# Fitting an Antibody Fv to an AsnC-Family Regulator

The target surface is a shallow patchwork. Helices supply oily side chains edged with acidic and basic ones, neighboring strands add aromatic and small polar residues, and loops fill the rim. The target is an AsnC-family transcriptional regulator from Rhodovulum, and the sequence shown may be only one domain of it. The binder is an antibody Fv, a heavy-chain and a light-chain variable domain. Everything here is computed, not measured: a structure prediction model builds each interface, and each verdict on binding comes from how that model rates it.

Target sequence: MTTCVFVQLQCRPGKTYEVAEEIVLREIHSELYSTSGEFDLLLKLYIPKDQDVGKFVNEKLLDIPGIERSLTTLTFNAF

Starting design, heavy chain then light chain: VH: EVQLVESGGGLVQPGGSLRLSCVASGFTISDYNMNWVRQAPGKGLEWLSYISGGSDIKYYADSVKGRFTISRDNAKNSMYLQMNSLRAEDTAVYYCVRFPTLIRVNNKKVLEVSWGQGTLVTVSS VL: DIVMTQSPLSLPVTPGEPASISCRSSQSLGNYIIIRVDWYLQKPGQSPQLLIYLVSKRFSGVPDRFSGSGSGTDFTLKISRVEAEDVGVYYCMQSNQLPTFGQGTRLEIK

Predicted complex (target, then binder):
Amino acid sequence: MTTCVFVQLQCRPGKTYEVAEEIVLREIHSELYSTSGEFDLLLKLYIPKDQDVGKFVNEKLLDIPGIERSLTTLTFNAF
Amino acid sequence: EVQLVESGGGLVQPGGSLRLSCVASGFTISDYNMNWVRQAPGKGLEWLSYISGGSDIKYYADSVKGRFTISRDNAKNSMYLQMNSLRAEDTAVYYCVRFPTLIRVNNKKVLEVSWGQGTLVTVSS
Amino acid sequence: DIVMTQSPLSLPVTPGEPASISCRSSQSLGNYIIIRVDWYLQKPGQSPQLLIYLVSKRFSGVPDRFSGSGSGTDFTLKISRVEAEDVGVYYCMQSNQLPTFGQGTRLEIK
Repeated sequence: MTTCVFVQLQCRPGKTYEVAEEIVLREIHSELYSTSGEFDLLLKLYIPKDQDVGKFVNEKLLDIPGIERSLTTLTFNAF
Repeated sequence: EVQLVESGGGLVQPGGSLRLSCVASGFTISDYNMNWVRQAPGKGLEWLSYISGGSDIKYYADSVKGRFTISRDNAKNSMYLQMNSLRAEDTAVYYCVRFPTLIRVNNKKVLEVSWGQGTLVTVSS
Repeated sequence: DIVMTQSPLSLPVTPGEPASISCRSSQSLGNYIIIRVDWYLQKPGQSPQLLIYLVSKRFSGVPDRFSGSGSGTDFTLKISRVEAEDVGVYYCMQSNQLPTFGQGTRLEIK
């Protein structure tokens, strides 16, 4: 059983491609997009329901150099 | 040392079943997306299935969907392929595979890719 | 599913000469900023080994005579000077979607 989670990343100027490349090679995302606005990247993740979402994101994603800020959005139900 | 070792291949009759095993050493299998790929004698590579790291999301090629089931046992650091309703065209060498995956060791990027040596499945009357 | 089509399927090459292998995807991969096309070499009797990942990046230990390029639907592996150890079957693979391999290109010394 998994929880669907969205993570938005703000990257240091000029680092978005390098961050995206590493995310792709870590294979932790279901979907990855570049976005306009305050954030540069949007990830869709599936996290096991018995795991701490914050810990999962921190350990699997946020050690990538070039990430300045992240925003994690939990989901509850699909329509 | 990173290794993937397949086992469980053999001769089976059409309509039969077989379970393949893949044991990982040198890394924790549940941290990575893991794949099965096969190669029929004299033919090319065909991706069959993967299981996602951590989340157990499973995908299958159309050629095996409904007949093959991928699974993982984290305590044994092992992945499995349950093959049912086997056909002659399933005759192949079966590989377990970690496709290129980036890890960081002491802030240094390391790209890991692993293929087992394969296990032969022969489906014949 | 995305079909990867390789050309040529058989490639006899004189040692020291260049070789080029083409791989075309049935759907454009140009919508992906990070295109995941890899190249493998399977030498006789061995498991496949990685040569190129992410279209153009050389895997550790791969000689610099191997190079990859491409975008959209068209991807190419080049060997600037073929050596005897390069004999085998070359496969392209995409993994932006469910992984699919090309049918393979057999490189032989003539």

Residues are numbered sequentially along each chain. In the starting model, the light chain covers the helical face. Ile33 and Ile34 in CDR-L1 meet target Tyr17, Ala20, Glu21 and Val24, while Leu54 in CDR-L2 rests on target Glu21 and Leu25. In CDR-H3, heavy-chain Leu102 lies against target Glu22 and Leu25 and pairs backbone to backbone with Leu25. CDR-H2 reaches the strands through Ser55 and Ile57, both against target Tyr46. Charged pairs frame the site: heavy-chain Asp31 with target Lys60, light-chain Arg36 with target Glu27, and light-chain Lys57 with target Glu21.

Each design below combines substitutions made on the best design so far, so its outcome belongs to the whole set.

## 1. Heavy-chain Asp31 to Thr, light-chain Ile34 to Trp, light-chain Leu54 to Asn

With these three substitutions on the binder, predicted binding is far down against the best design so far, which stays unchanged. Asp31, in CDR-H1, forms the salt bridge with target Lys60. Ile34 packs against target Ala20, Glu21 and Val24, and Leu54 against Glu21 and Leu25. The new side chains cannot be placed with confidence, so their contacts are unknown. One likely factor is polarity and size: Thr has no charge to offer Lys60, Asn is polar where Leu was oily, and Trp is much bulkier than Ile.

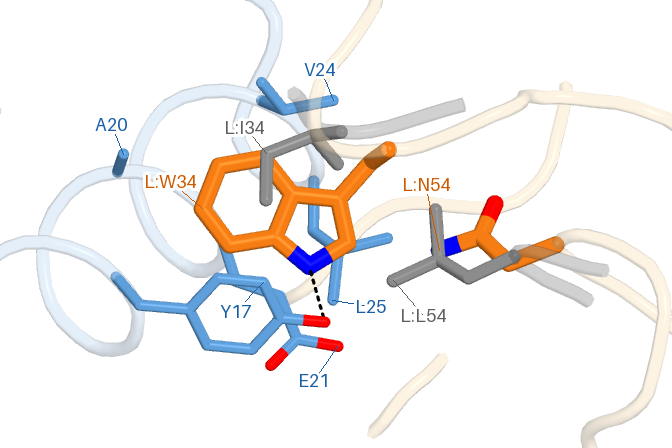
Light-chain Ile34 to Trp and Leu54 to Asn near target Tyr17, Ala20, Glu21, Val24 and Leu25, with old side chains gray, new ones orange and target residues blue. The close-ups each come from a single predicted structure, whose polar contacts are dashed; some don't hold up in repeat predictions, and the text doesn't count them.

## 2. Heavy-chain Asp31 to Tyr, light-chain Ile33 to Leu, light-chain Tyr53 to Thr

For this variant, predicted affinity for the target falls relative to the best design so far, which is kept. Tyr31 loses the salt bridge with target Lys60 and finds no lasting partner. Tyr53, a framework residue beside CDR-L2, packs on target Leu25, and Thr53 does not. Leu33 does well on paper, touching target Tyr17, Ala20 and Ser34 where Ile33 touched only Tyr17. The lost charge pair and the lost aromatic contact may outweigh that gain.

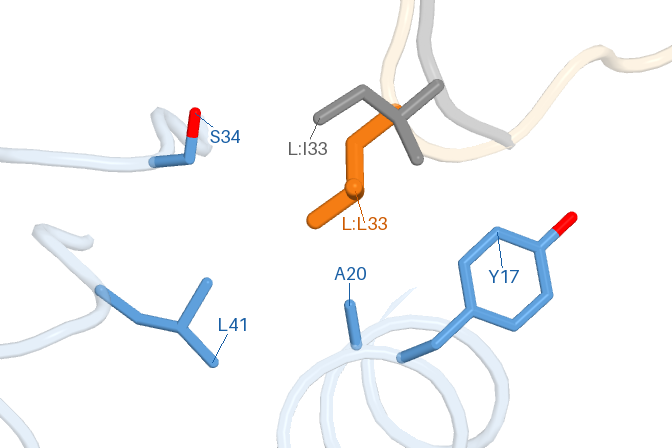
Light-chain Ile33 to Leu near target Tyr17, Ala20, Ser34 and Leu41.

## 3. Heavy-chain Gly54 to Arg, heavy-chain Pro100 to Trp, heavy-chain Leu102 to Asn

The model says this set greatly weakens the predicted interface with the target, and the best design so far stands. Gly54, in CDR-H2, only grazes target Pro48, and Pro100, in CDR-H3, only grazes Leu25 and Glu27. Leu102 is the anchor, packed on target Glu22 and Leu25. None of the three replacements settles into a reliable position, so the new contacts cannot be read. Putting polar Asn in place of oily Leu beside Leu25 is a plausible part of the trouble.

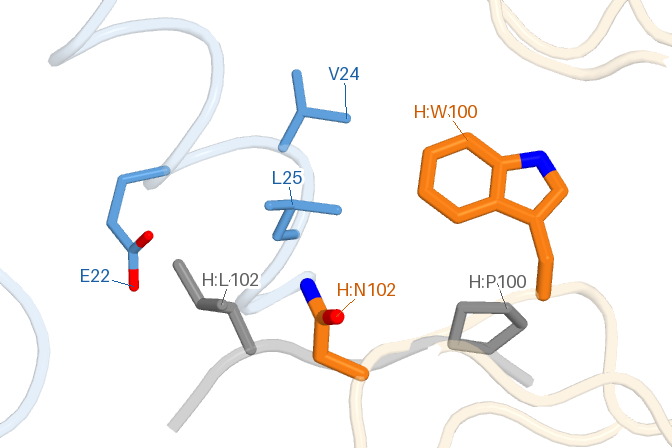
Heavy-chain Leu102 to Asn and Pro100 to Trp near target Glu22, Val24 and Leu25.

## 4. Heavy-chain Gly54 to Phe, heavy-chain Ile57 to Met, light-chain Tyr53 to Arg

The predicted binding outcome, with the best design so far as the point of comparison, is a loss, and nothing is carried forward. Phe54 gains a broad contact with target Pro48, Phe56 and Lys60, where Gly had no side chain to offer. Elsewhere, Met57 loses Ile57's packing on target Tyr46, and Arg53 makes only slight contact with Glu21 and Leu25 where Tyr53 packed on Leu25. These losses may cancel what Phe54 adds.

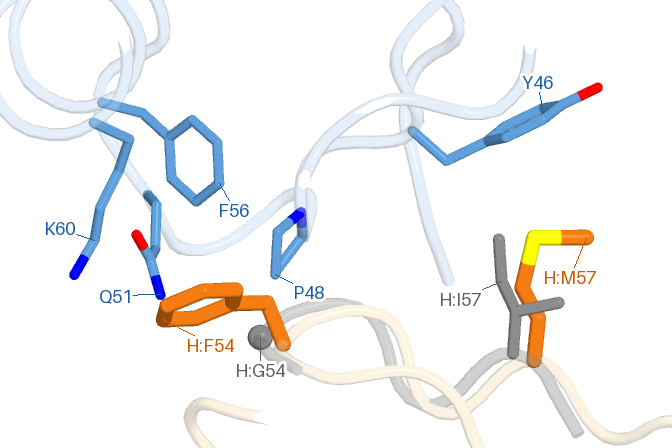
Heavy-chain Gly54 to Phe and Ile57 to Met near target Tyr46, Pro48, Gln51, Phe56 and Lys60.

## 5. Heavy-chain Asn33 to His, light-chain Tyr53 to His

After these substitutions, the binder is predicted to show a large loss in affinity relative to the best design so far, which remains in place. Asn33, in CDR-H1, lightly touches target Glu27, and Tyr53 packs on target Leu25. Neither His can be positioned confidently, so the contacts do not explain the size of the drop. At position 53, His is smaller and more polar than Tyr, which may suit Leu25 less well.

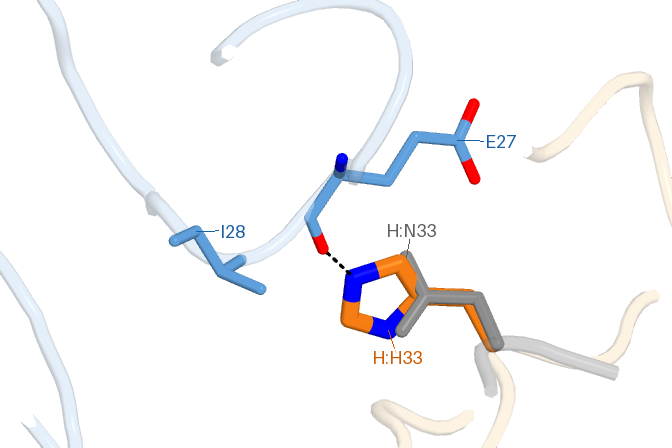
Heavy-chain Asn33 to His near target Glu27 and Ile28.

## 6. Heavy-chain Ser52 to Arg, heavy-chain Gly54 to Tyr, light-chain Arg36 to Gln

This set yields a binder that, compared to the best design so far, is predicted to grip the target more firmly, and all three substitutions are carried forward. In CDR-H2, Ser52 had no lasting contact, while Arg52 hydrogen-bonds to the backbone of target Ile28 and His29 and packs on Ser30. Tyr54 packs on target Pro48, Phe56 and Lys60 and hydrogen-bonds to Lys60. Gln36 gives up Arg36's salt bridge with target Glu27 but packs on Val24. The new CDR-H2 contacts probably outweigh the lost charge pair, though the three shares cannot be separated.

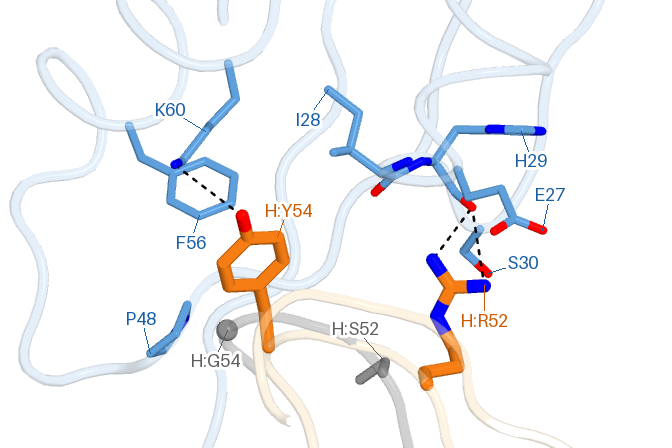
Heavy-chain Gly54 to Tyr and Ser52 to Arg near target Glu27, Ile28, His29, Ser30, Pro48, Phe56 and Lys60.

## 7. Heavy-chain Ile57 to Val, light-chain Ile33 to Thr

With these two substitutions on the binder, predicted binding is down against the best design so far, which is retained. Val57 keeps the packing on target Tyr46. By now Ile33 touches target Tyr17, Leu32, Tyr33 and Ser34, and Thr33 holds only Tyr17. Thr is smaller and more polar than Ile, a likely reason for the thinner contact.

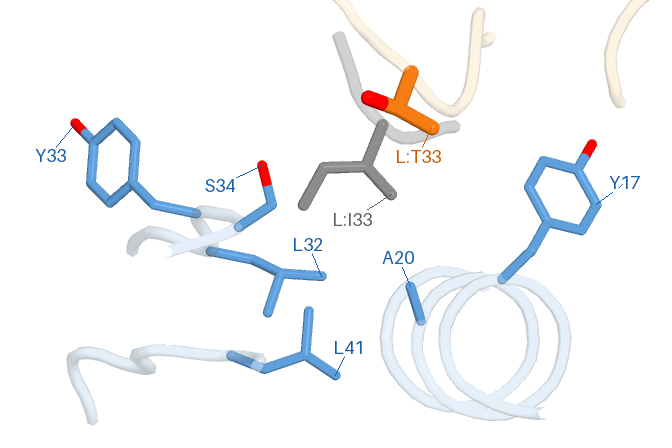
Light-chain Ile33 to Thr near target Tyr17, Ala20, Leu32, Tyr33, Ser34 and Leu41.

## 8. Heavy-chain Ser55 to Arg, heavy-chain Thr101 to Pro, light-chain Ile34 to Val

For this variant, predicted affinity for the target falls relative to the best design so far, which is unchanged. Arg55 packs on target Tyr46, and Val34 keeps all of Ile34's partners. Pro101, in CDR-H3, has only a slight touch on target Leu25, where Thr101 also grazed Arg26 and Glu27. Nearby, Arg52 loses its hydrogen bond to Ile28, and Ile57 lets go of Tyr46. Bulky Arg55 may disturb its CDR-H2 neighbors.

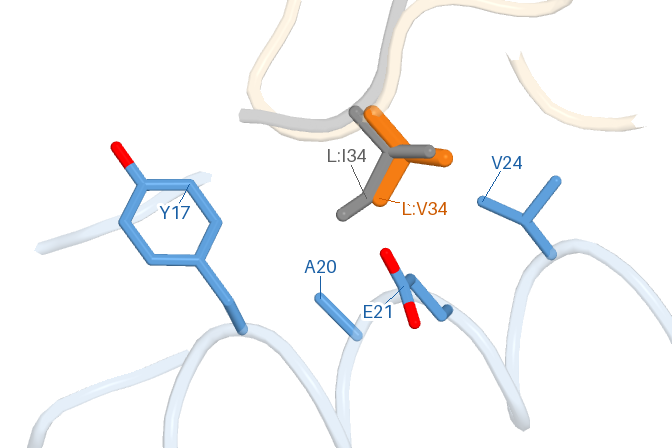
Light-chain Ile34 to Val near target Tyr17, Ala20, Glu21 and Val24.

## 9. Heavy-chain Arg52 to Leu, heavy-chain Arg104 to Lys

The model says this pair leaves the predicted interface about as strong as before, and the best design so far is kept. Leu52 gives up Arg52's backbone hydrogen bonds and merely brushes target Ser30 and Tyr46. Lys104, in CDR-H3, preserves the salt bridge with target Asp63, as expected when one positive charge replaces another. The contacts do not show what makes up for the loss at position 52.

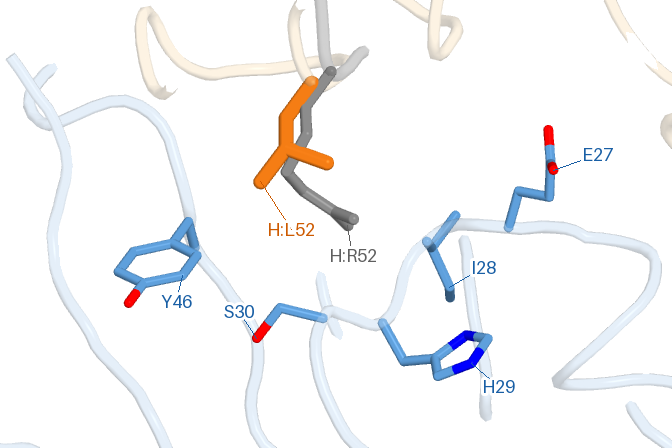
Heavy-chain Arg52 to Leu near target Glu27, Ile28, His29, Ser30 and Tyr46.

## 10. Heavy-chain Leu102 to Ala, light-chain Ile34 to Tyr, light-chain Gln36 to Tyr

The predicted binding outcome, with the best design so far as the point of comparison, is a heavy loss, and none of the set is adopted. Ala102 keeps its backbone pairing and packing with target Leu25 but loses Glu22 and Arg26. Both new Tyr residues gain contacts: Tyr34 hydrogen-bonds to the backbone of target Tyr17, and Tyr36 to that of Val24. The small Ala side chain probably leaves the CDR-H3 anchor underfilled, but the Tyr contacts make so large a drop hard to explain.

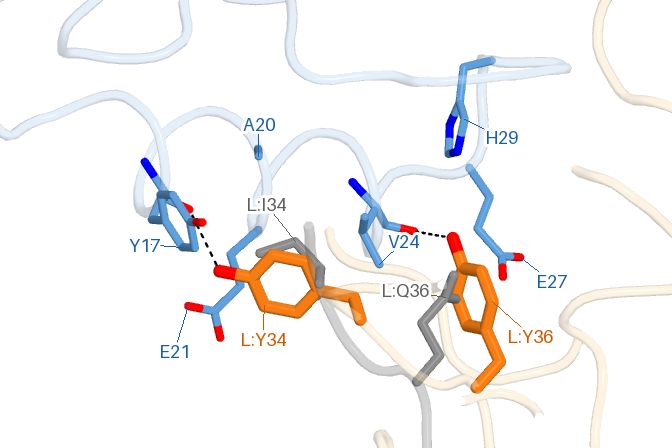
Light-chain Ile34 to Tyr and Gln36 to Tyr near target Tyr17, Ala20, Glu21, Val24, Glu27 and His29.

## 11. Heavy-chain Arg52 to Met, heavy-chain Thr101 to Val

After these substitutions, the binder is predicted to show a gain in affinity over the best design so far, and both are carried forward. Met52 trades Arg52's backbone hydrogen bonds for packing on target Ser30 and Tyr46. Val101 packs on target Arg26 and Glu27, which Thr101 only grazed. Less polar side chains at both positions may make fuller contact here, though the pair is not separated.

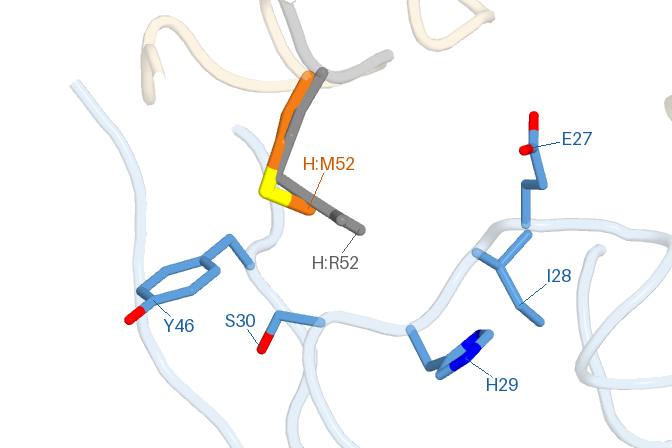
Heavy-chain Arg52 to Met near target Glu27, Ile28, His29, Ser30 and Tyr46.

## 12. Heavy-chain Tyr54 to His, light-chain Ile33 to Val, light-chain Leu54 to Glu

This set yields a binder that, compared to the best design so far, is predicted to grip the target less firmly, so the previous design stays. His54 keeps target Pro48 and Phe56 but loses Lys60, hydrogen bond included. Val33 holds only Tyr17. Glu54 still packs on Glu21 and Leu25, yet its negative charge now sits near that of Glu21, a likely source of repulsion.

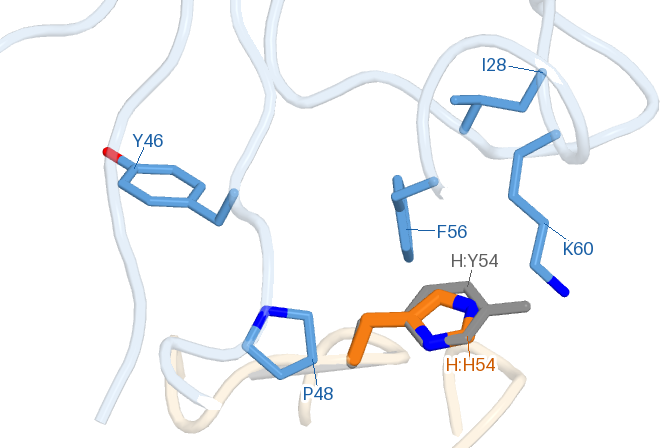
Heavy-chain Tyr54 to His near target Ile28, Tyr46, Pro48, Phe56 and Lys60.

## 13. Heavy-chain Met52 to Ser, heavy-chain Tyr54 to Gly, heavy-chain Val101 to Thr

With these three substitutions on the binder, predicted binding is down against the best design so far, which holds its place. Ser52 has no lasting contact, Gly54 barely reaches target Pro48, and Thr101 returns to grazing Leu25, Arg26 and Glu27. Losing so much side chain across the two loops is the likely cause, with no way to rank the three.

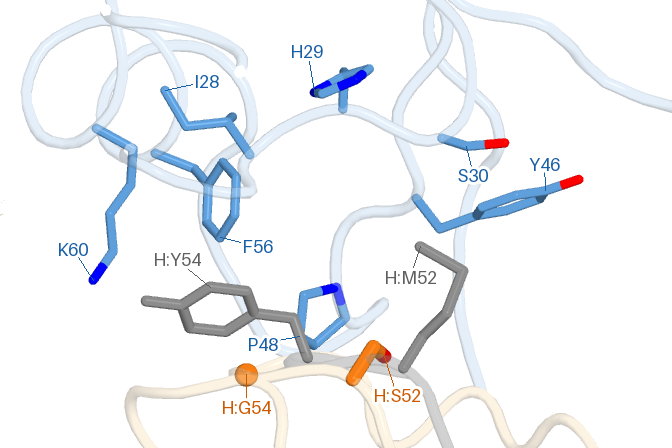
Heavy-chain Tyr54 to Gly and Met52 to Ser near target Ile28, His29, Ser30, Tyr46, Pro48, Phe56 and Lys60.

## 14. Heavy-chain Tyr54 to Asn, light-chain Gln36 to Tyr

For this variant, predicted affinity for the target falls far below that of the best design so far, which is kept. Asn54 still packs on target Pro48 and Phe56 but loses Lys60. Tyr36 packs on Val24, just as Gln36 did. Light-chain Ile33 also loses Tyr33 and Ser34. Asn lacks Tyr's aromatic ring, which may matter here, but the contacts only partly account for so large a fall.

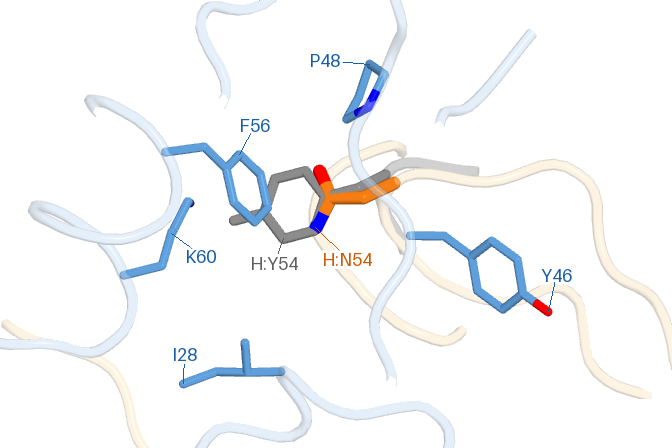
Heavy-chain Tyr54 to Asn near target Ile28, Tyr46, Pro48, Phe56 and Lys60.

## 15. Heavy-chain Met52 to Arg, heavy-chain Pro100 to Leu

The model says this pair leaves the predicted interface essentially as strong as before, and the best design so far is retained. Arg52 regains a hydrogen bond to the backbone of target His29 and keeps Ser30, but gives up Tyr46. Leu100 grazes Leu25 and Glu27 much as Pro100 did. The polar contact and the lost packing may roughly balance.

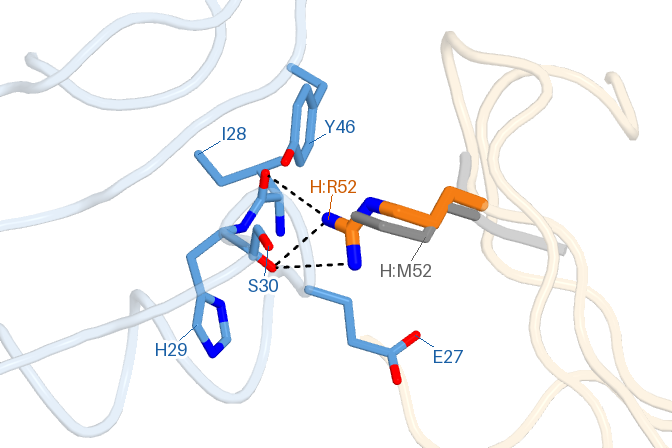
Heavy-chain Met52 to Arg near target Glu27, Ile28, His29, Ser30 and Tyr46.

## 16. Heavy-chain Asn33 to Lys, heavy-chain Pro100 to Arg, heavy-chain Leu111 to Phe

The predicted binding outcome, with the best design so far as the point of comparison, is a wash, and nothing is carried forward. Lys33 and Arg100 both form salt bridges with target Glu27, and Phe111 packs on Leu25, which Leu111 only grazed. Meanwhile Met52 loses Tyr46, Ser55 loses Thr2 and Val101 loses Glu27. The new charge pairs may simply be paid for by this lost packing.

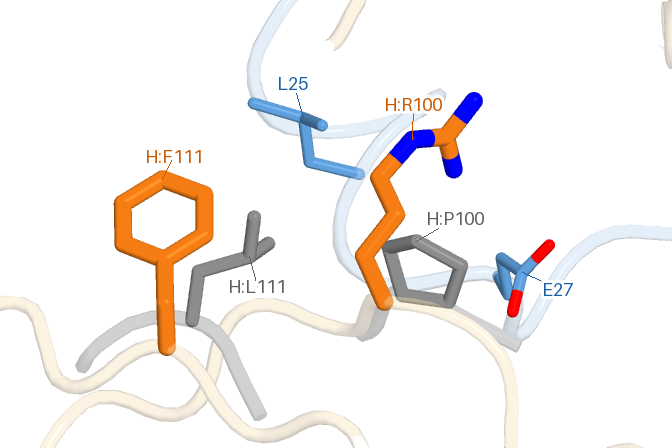
Heavy-chain Pro100 to Arg and Leu111 to Phe near target Leu25 and Glu27.

## The final design

The overall best is the design from section 11, predicted to bind far better than the start. It differs by heavy-chain Ser52 to Met, Gly54 to Tyr and Thr101 to Val, and light-chain Arg36 to Gln.

Final design, heavy chain then light chain: VH: EVQLVESGGGLVQPGGSLRLSCVASGFTISDYNMNWVRQAPGKGLEWLSYIMGYSDIKYYADSVKGRFTISRDNAKNSMYLQMNSLRAEDTAVYYCVRFPVLIRVNNKKVLEVSWGQGTLVTVSS VL: DIVMTQSPLSLPVTPGEPASISCRSSQSLGNYIIIQVDWYLQKPGQSPQLLIYLVSKRFSGVPDRFSGSGSGTDFTLKISRVEAEDVGVYYCMQSNQLPTFGQGTRLEIK

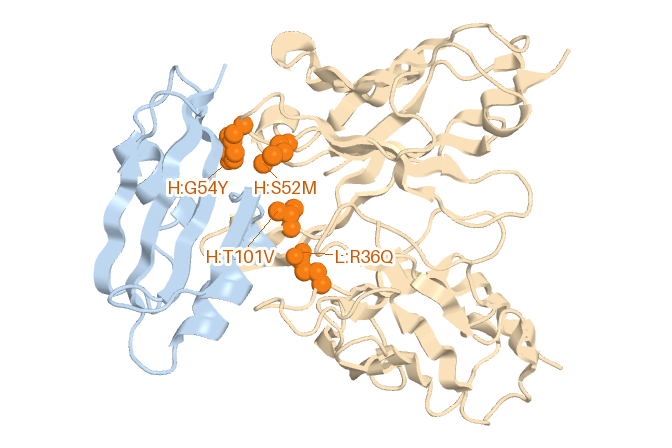
The whole final complex, with the target pale blue, the binder pale orange and the side chains that differ from the start shown as orange spheres.

## What this target wants from a binder

The predictions favor an oily light-chain surface against the target's helices. Ile33 and Ile34 in CDR-L1, Tyr53 in the framework and Leu54 in CDR-L2 carry it, and every design that replaces one of them is predicted to lose. Other substitutions always came along, so the cost of each is uncertain, and Val34 kept every contact. Polar or charged replacements at 54 look least suitable beside target Leu25 and Glu21. At position 36, Gln sits in the final design, while both designs with Tyr fall far.

In CDR-H3, the predictions favor a full-sized oily side chain at 102, since the designs with Asn or Ala both drop sharply. Val at 101 accompanies a gain. Positions 100, 104 and 111 seem more tolerant: Leu or Arg at 100, Lys at 104 and Phe at 111 all appear in designs that hold level, though Trp at 100 appears in one that falls far.

In CDR-H2, Tyr54 is the clearest preference, joining an aromatic ring with a hydrogen bond to target Lys60. Designs with Gly, His or Asn in its place fall, and Phe, tried earlier in other company, does not bring a gain. Position 52 accepts Met, Arg or Leu, but Ser makes no lasting contact there. Ile57 is best left alone, with the same doubt about its companions.

New charges deserve caution. They help only where an opposite partner is in reach, and even new salt bridges with target Glu27 bring no predicted gain when packing is lost elsewhere.